# A nanobody against an ArnR1-like winged helix domain

The target is an ArnR1-like winged helix-turn-helix domain-containing protein from Sulfuracidifex, and the sequence may represent just one domain of it. The binder is a 122-residue nanobody.

Target sequence: MNRCRHDIVMDILISIKNGRRKITEICTSSNLPVDRGKKILDEMCRQGLVLNVNGEFRLSSKGYSWLEIYNMVEQYLTGGDEV

Starting nanobody: QVQLVESGGGLVQPGGSLRLSCAASGFVFGIVEYGWYRQAPGKQRELVARFPIYGDTDYADSVKGRFTISGDNAKNTVYLQMNSLKPEDTAVYYCNALRELSIGSARVEQYWGQGTQVTVSS

The site spans helices, strands and loops of the target. Lys17, Asn18 and Arg21 form one patch, strand residues Leu51, Asn52, Val53 and Arg58 another, and the stretch from Leu59 to Ser65 a third.

All structures here are modeled, and every effect on binding is a prediction drawn from them. Numbering runs sequentially along each chain, without an antibody scheme. Mutated residues belong to the binder, and the partners they contact belong to the target. Each variant is made from, and compared with, the current lead, initially the starting nanobody.

## 1. Positions 56 and 108

The first variant has lysine in place of Asp56 in CDR2 and tyrosine in place of Val108 in CDR3. The aspartate makes a backbone-to-backbone hydrogen bond with Lys17, while the valine grazes Val53.

The predicted effect on binding is favorable, and both mutations enter the lead. Lys56 keeps the backbone bond and rests against Asn18, and Tyr108 lies on Asn52 and Val53. Elsewhere, binder Arg50 gains packing on Arg58 and binder Val32 loses it on Leu51. The larger side chains probably cover more of the target.

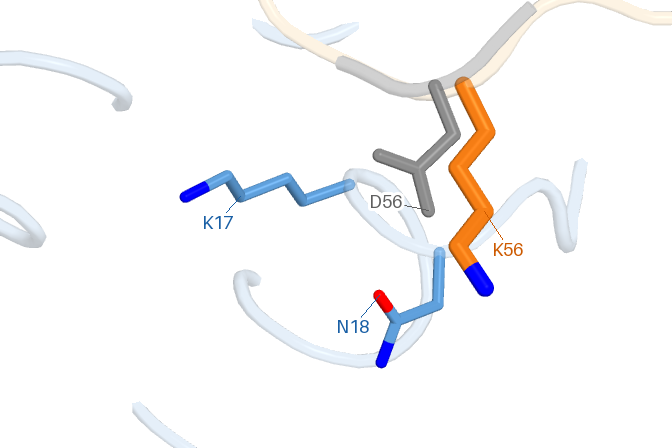
Lysine in place of Asp56, near Lys17 and Asn18, with the old side chain gray, the new one orange and target residues blue. In every panel, a dashed line is a polar contact in that particular model; only those that persist from model to model count as bonds in the text.

## 2. Positions 33 and 54

Glutamine goes in place of Glu33 in CDR1, and leucine in place of Tyr54 in CDR2. The glutamate forms a salt bridge with Arg58, and the tyrosine lies across Leu59, Ser60, Ser61 and Tyr64.

Introducing these mutations sharply lowers predicted affinity, and no reliable binding pose emerges. Losing the charge, the broad ring or both could be responsible.

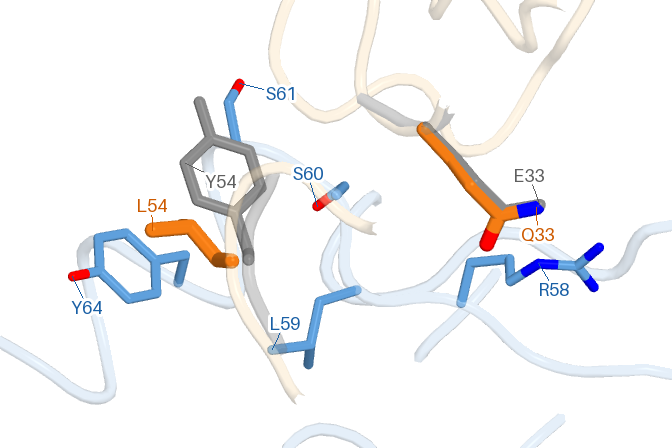
Leucine in place of Tyr54 and glutamine in place of Glu33, overlaid on the earlier pose beside Arg58, Ser61 and Tyr64.

## 3. Positions 54 and 100

This variant carries arginine in place of Tyr54 and threonine in place of Glu100. The tyrosine covers the Leu59 to Tyr64 patch, while the CDR3 glutamate hydrogen-bonds to both the backbone and side chain of Ser61.

With this pair, the binder is predicted to hold the target far less firmly, and its placement becomes uncertain. Threonine is probably too short to reproduce the glutamate's bonds, and arginine may be a poor substitute for an aromatic ring.

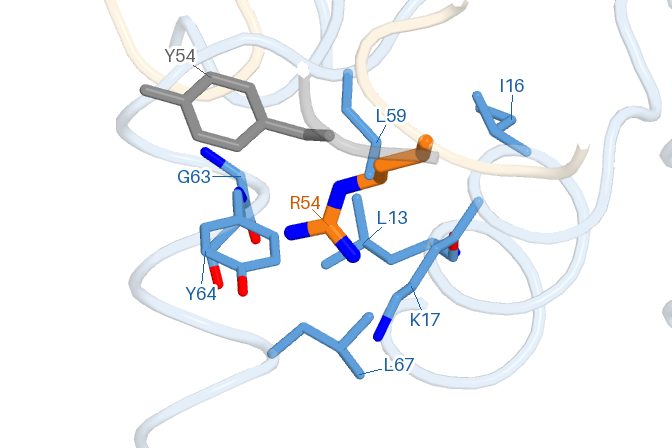
Arginine in place of Tyr54, overlaid on the earlier pose near Lys17, Leu59 and Tyr64.

## 4. Positions 55 and 106

Alanine goes in place of Gly55, which brushes Lys17, and proline in place of Ala106, which lightly touches Cys45, Gly48, Val50 and Leu51.

The computed effect is favorable, and this variant becomes the current lead. Ala55 now packs against Lys17, whereas Pro106 remains in only light contact. Both mutations restrict backbone freedom, so stiffer loops may contribute alongside the added methyl contact.

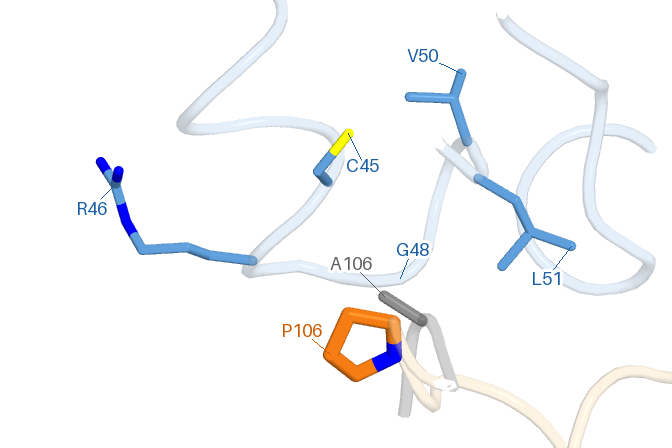
Proline in place of Ala106, beside Cys45, Arg46, Gly48 and Leu51.

## 5. Positions 98 and 106

Here phenylalanine stands in place of Leu98 and glycine in place of Pro106, both in CDR3. The leucine rests on Val53 and Arg58, and the proline skims the surface around Cys45 and Leu51.

Introducing the pair lowers predicted affinity. Phe98 keeps the same partners, Gly106 stays peripheral, and binder Glu100 gains contact with Ser60. These contacts do not explain the loss, though glycine may loosen the loop.

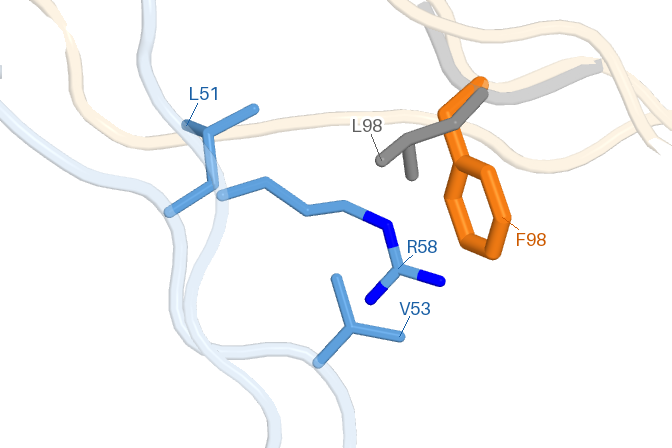
Phenylalanine in place of Leu98, beside Leu51, Val53 and Arg58.

## 6. Positions 98 and 108

The mutations are valine in place of Leu98 and glutamate in place of Tyr108. Both existing residues sit against Val53, and the leucine also meets Arg58.

With these changes, the modeled hold on the target is much weaker. Val98 scarcely reaches Val53 and leaves Arg58, while Glu108 lies against Leu51 and Val53, and binder Glu100 also meets Leu51. Lost packing and charge on a nonpolar surface are both plausible costs.

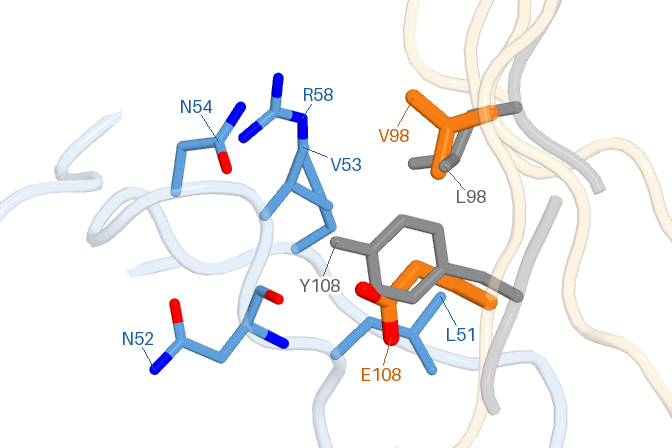
Glutamate in place of Tyr108 and valine in place of Leu98, near Leu51, Val53 and Arg58.

## 7. Positions 54 and 107

Leucine in place of Tyr54 is now paired with tyrosine in place of Arg107. Tyr54 spans the Leu59 to Tyr64 patch, whereas Arg107 only grazes Leu51.

The predicted effect is unfavorable. Leu54 keeps Ser61 and Tyr64 but loses Leu59 and Ser60, and Tyr107 adds no new contact. Reduced coverage is the likely cause. Because a pose survives with Leu54 here, Gln33 may have contributed to the larger loss in variant 2.

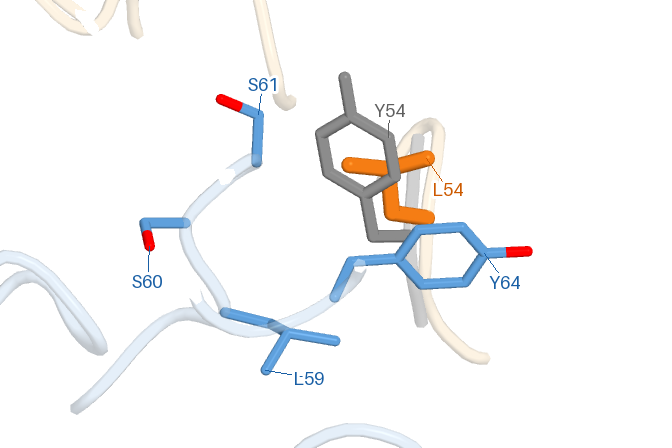
Leucine in place of Tyr54, beside Leu59, Ser60, Ser61 and Tyr64.

## 8. Positions 56 and 108

This variant has aspartate in place of Lys56 and proline in place of Tyr108. In the current lead, the lysine rests on Asn18 and hydrogen-bonds through its backbone to Lys17 and Arg21, while the tyrosine covers Val53.

Introducing them greatly lowers computed affinity. Asp56 retains only the Lys17 bond. Pro108 meets Leu51 and Val53, and binder Pro106 gains Cys45 packing and a backbone bond to Asn52. These additions evidently fail to compensate, perhaps because a second proline strains CDR3.

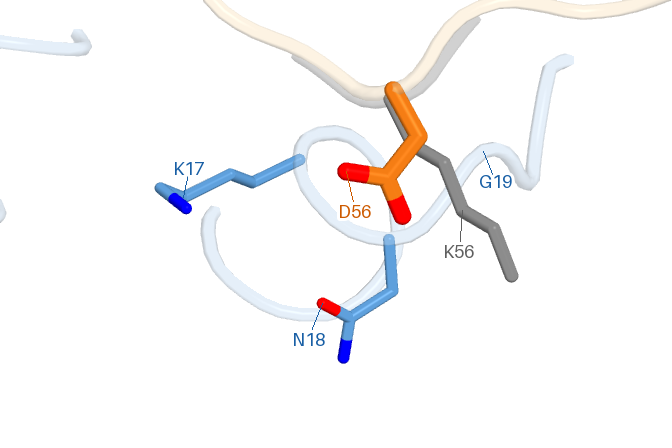
Aspartate in place of Lys56, near Lys17, Asn18 and Gly19.

## 9. Positions 55 and 100

Isoleucine goes in place of Ala55, which leans on Lys17, and aspartate in place of Glu100, the hydrogen-bonding partner of Ser61.

With both, the binder is expected to grip far less firmly, and the model finds no dependable pose. Aspartate preserves the charge but is one methylene shorter, so reach may matter. Isoleucine could also crowd Lys17.

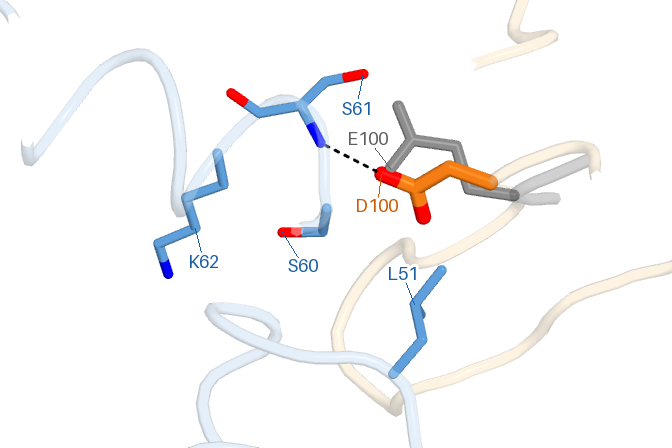
Aspartate in place of Glu100, near Leu51, Ser60, Ser61 and Lys62.

## 10. Positions 28 and 106

Isoleucine in place of Val28 accompanies glycine in place of Pro106. The CDR1 valine has no consistent target contact, and the proline has only glancing ones.

The modeled effect is unfavorable. Ile28 stays off the interface and Gly106 remains marginal, although binder Tyr108 gains Leu51 and Asn52, and binder Glu100 gains Ser60. As in variant 5, glycine accompanies a loss, suggesting that proline helps shape the loop.

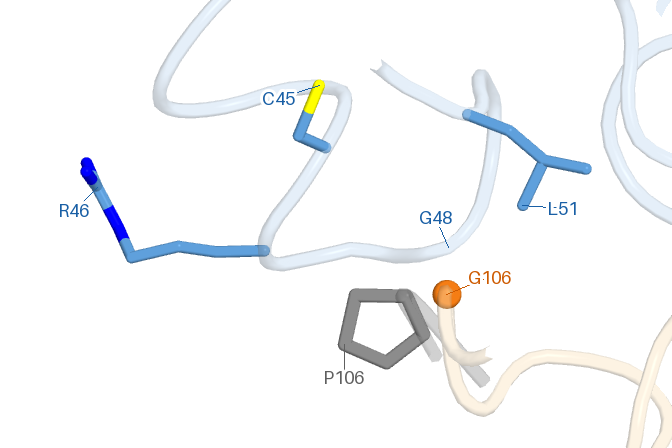
Glycine in place of Pro106, beside Cys45, Arg46, Gly48 and Leu51.

## 11. Positions 50 and 108

Threonine goes in place of Arg50 in CDR2, and valine in place of Tyr108, which covers Val53. The arginine forms a salt bridge with target Glu56 but also presses against the like-charged Arg21 and Arg58.

Introducing these mutations lowers predicted affinity. Thr50 just brushes Arg21 and Val108 just brushes Val53, while binder Val32 regains Leu51. Any relief from repulsion seems outweighed by the lost packing and salt bridge.

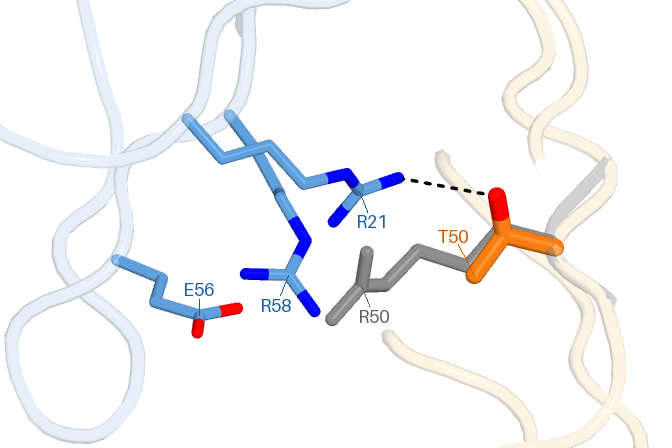
Threonine in place of Arg50, near target Arg21, Glu56 and Arg58.

## 12. Positions 52 and 100

The variant has aspartate in place of Pro52, a CDR2 residue that grazes Arg21, and leucine in place of Glu100, which bonds to Ser61.

With these, the predicted hold is far weaker and no convincing pose remains. Leucine's side chain cannot accept hydrogen bonds, and removing the proline may also reshape CDR2.

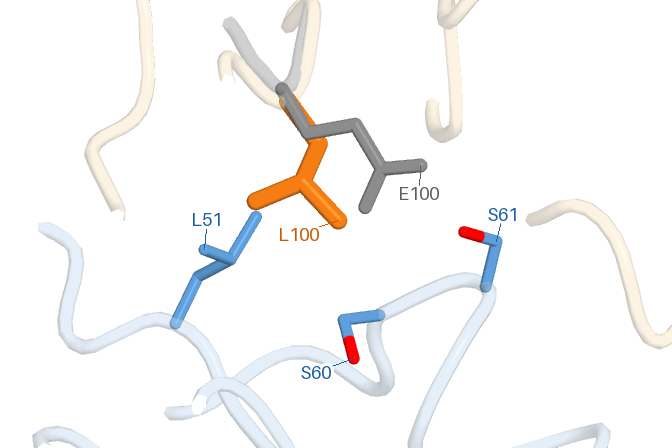
Leucine in place of Glu100, overlaid on the earlier pose beside Leu51, Ser60 and Ser61.

## 13. Positions 98 and 106

Phenylalanine in place of Leu98 is combined with lysine in place of Pro106. The leucine contacts Val53 and Arg58, while the proline sits loosely near Cys45 and Arg46.

The computed effect is strongly unfavorable, with no settled pose. This variant differs from variant 5 only at position 106, so lysine appears worse than glycine there, at least alongside Phe98. Its bulk, or its charge near Arg46, may be the reason.

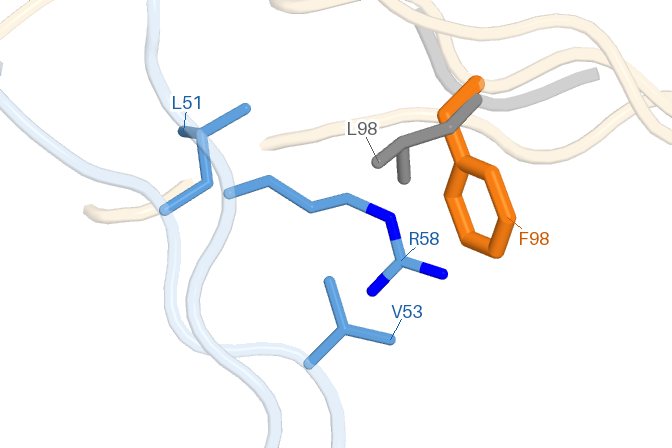
Phenylalanine in place of Leu98, shown with Leu51, Val53 and Arg58.

## 14. Positions 33 and 54

Aspartate goes in place of Glu33, the salt-bridge partner of Arg58, and arginine in place of Tyr54, which spans Leu59 to Tyr64.

Introducing the pair steeply lowers expected affinity and leaves the pose unresolved. The shorter acid may not reach Arg58, but Arg54 also appears in the poorly faring variant 3 and could account for the loss.

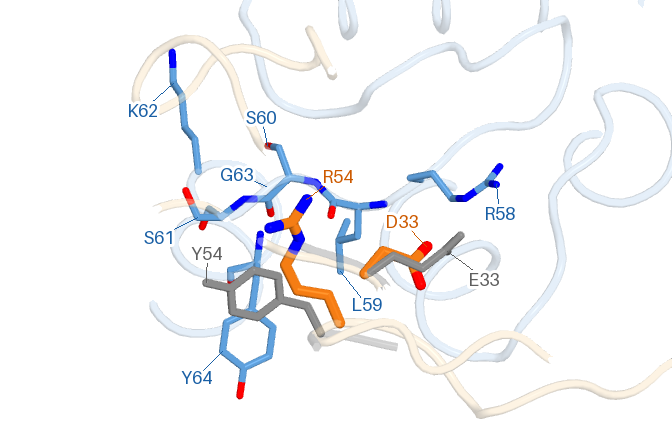
Arginine in place of Tyr54 and aspartate in place of Glu33, overlaid on the earlier pose near Arg58, Ser61 and Tyr64.

## 15. Positions 50, 98 and 103

This variant has leucine in place of Arg50, isoleucine in place of Leu98 and tyrosine in place of Ile103. The arginine pairs with target Glu56 while crowding Arg21 and Arg58. Leu98 rests on Val53 and Arg58, and Ile103 in CDR3 skims Ser61.

With all three, the binder is predicted to hold the target more firmly, and this becomes the current lead. Leu50 gives up the salt bridge but packs on Arg21 without repulsion, which Thr50 was probably too small to do. Ile98 keeps only Val53, and Tyr103 spreads over Ser61 and Lys62. Charge relief and added coverage are plausible benefits, though the contributions cannot be separated.

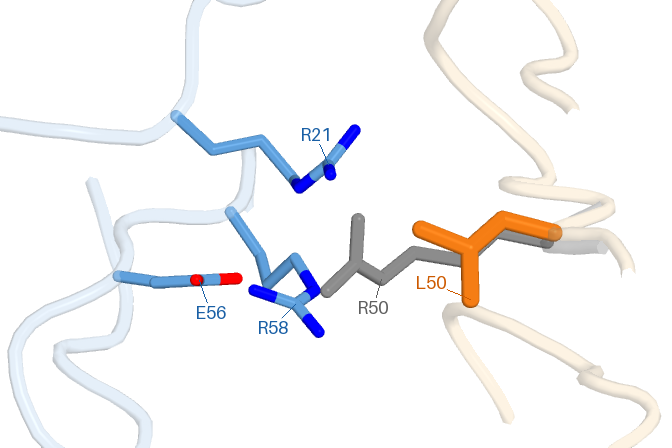
Leucine in place of Arg50, near target Arg21, Glu56 and Arg58.

## 16. Positions 33 and 108

Tyrosine goes in place of Glu33 and arginine in place of Tyr108. The glutamate pairs with Arg58, while Tyr108 now both covers Val53 and hydrogen-bonds to the Asn52 backbone.

The predicted effect is strongly unfavorable, and the binder has no trustworthy placement. Removing an acid and adding a base near target Arg58 probably spoils the charge complementarity.

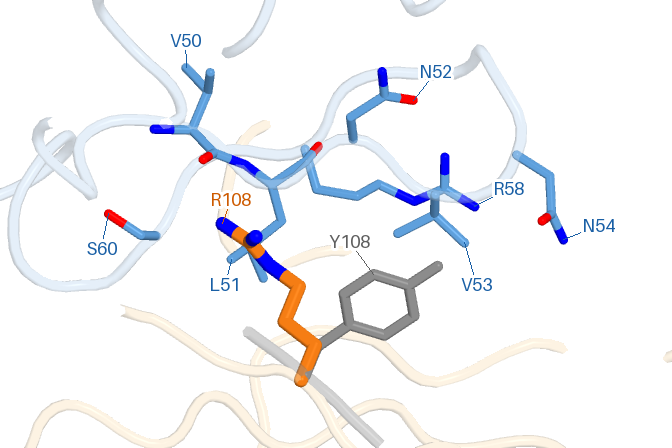
Arginine in place of Tyr108, overlaid on the earlier pose near Asn52, Val53 and Arg58.

## 17. Positions 100 and 105

The mutations are arginine in place of Glu100, which bonds to Ser61, and alanine in place of Ser105, which lightly touches Gly48 and Leu51.

Introducing them greatly lowers modeled affinity, again without a reliable pose. Arginine donates hydrogen bonds where glutamate accepts them, making it a likelier cause than the small change at position 105.

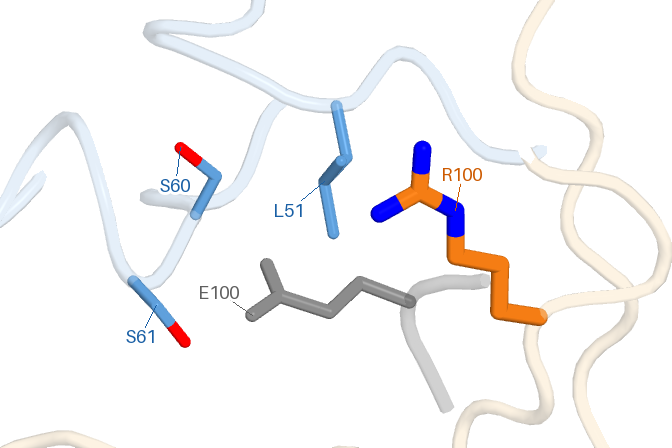
Arginine in place of Glu100, beside Leu51, Ser60 and Ser61.

## 18. Positions 50 and 58

Phenylalanine goes in place of Leu50, and proline in place of binder Asp58. Both existing CDR2 residues engage Arg21, the leucine by packing and the aspartate through a salt bridge.

With this pair, the computed grip is weaker. Phe50 still lies against Arg21, but Pro58 merely brushes Gly19. Binder Glu33 gains a salt bridge to Arg21, apparently without making up for the one lost.

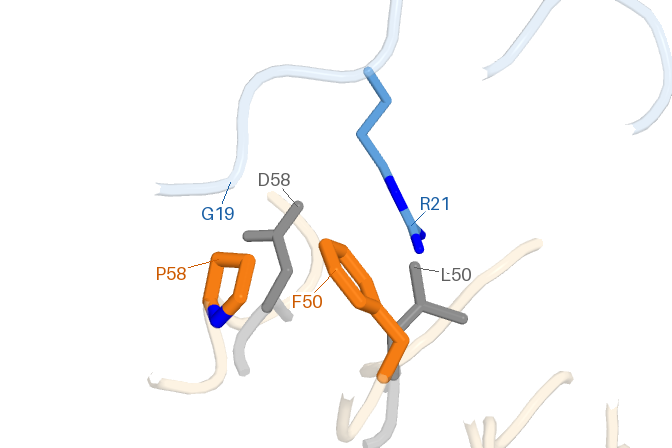
Phenylalanine in place of Leu50 and proline in place of Asp58, near Gly19 and Arg21.

## 19. Positions 54 and 103

Lysine in place of Tyr54 is paired with phenylalanine in place of Tyr103. The first tyrosine spans Leu59 to Tyr64, and the second covers Ser61 and Lys62.

The predicted effect is unfavorable. Phe103 keeps its partners and adds Ser65, and binder Ile98 and Glu100 gain packing on Arg58 and Ser61, respectively. Lys54 retains only Tyr64, so shrinking coverage at that position is the likelier explanation.

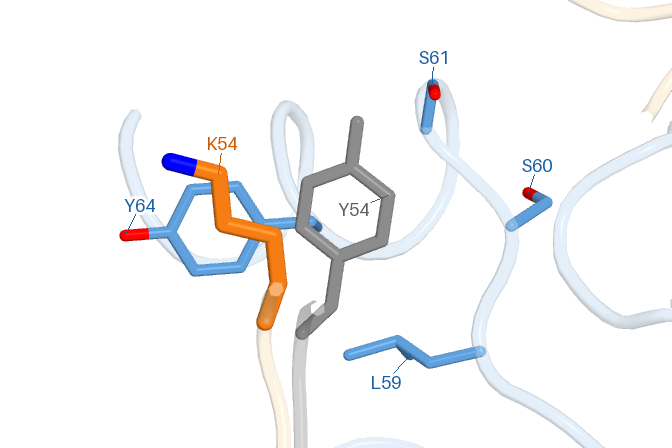
Lysine in place of Tyr54, beside Leu59, Ser60, Ser61 and Tyr64.

## What the target wants from a binder

The best design overall is variant 15, which carries Leu50, Ala55, Lys56, Ile98, Tyr103, Pro106 and Tyr108. Its modeled interface is confident, and its predicted binding is far better than that of the starting nanobody.

Final sequence: QVQLVESGGGLVQPGGSLRLSCAASGFVFGIVEYGWYRQAPGKQRELVALFPIYAKTDYADSVKGRFTISGDNAKNTVYLQMNSLKPEDTAVYYCNAIRELSYGSPRYEQYWGQGTQVTVSS

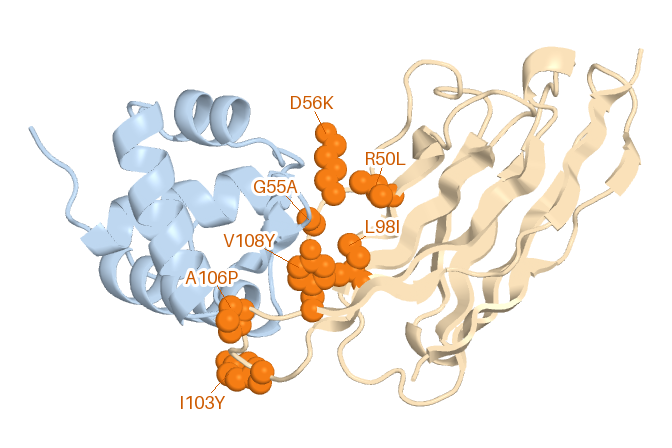
The final complex, with the target pale blue, the binder pale orange and side chains that differ from the start as orange spheres.

Because mutations always came in groups, preferences at single positions are inferences. The predictions favor keeping three binder residues as anchors: Glu33 for its salt bridge with Arg58, Glu100 for its hydrogen bonds with Ser61, and Tyr54 for its coverage from Leu59 to Tyr64. Every variant altering either glutamate loses its pose, even with aspartate, and every variant replacing Tyr54 fares worse.

Around these anchors, the predictions favor aromatic rings at binder positions 103 and 108, over Ser61 and Lys62 and over Val53, respectively, and leucine or isoleucine at 98, also against Val53. Target Arg21 is best met by leucine at 50 and aspartate at 58. Alanine at 55 and lysine at 56 suit the Lys17 and Asn18 patch, and proline at 106 probably steadies CDR3.

The predictions argue against shortening or neutralizing the anchoring acids, putting small or charged residues at 108, using valine or phenylalanine at 98, and putting glycine or lysine at 106. They also give reason to be wary of positive charge facing the target's arginines.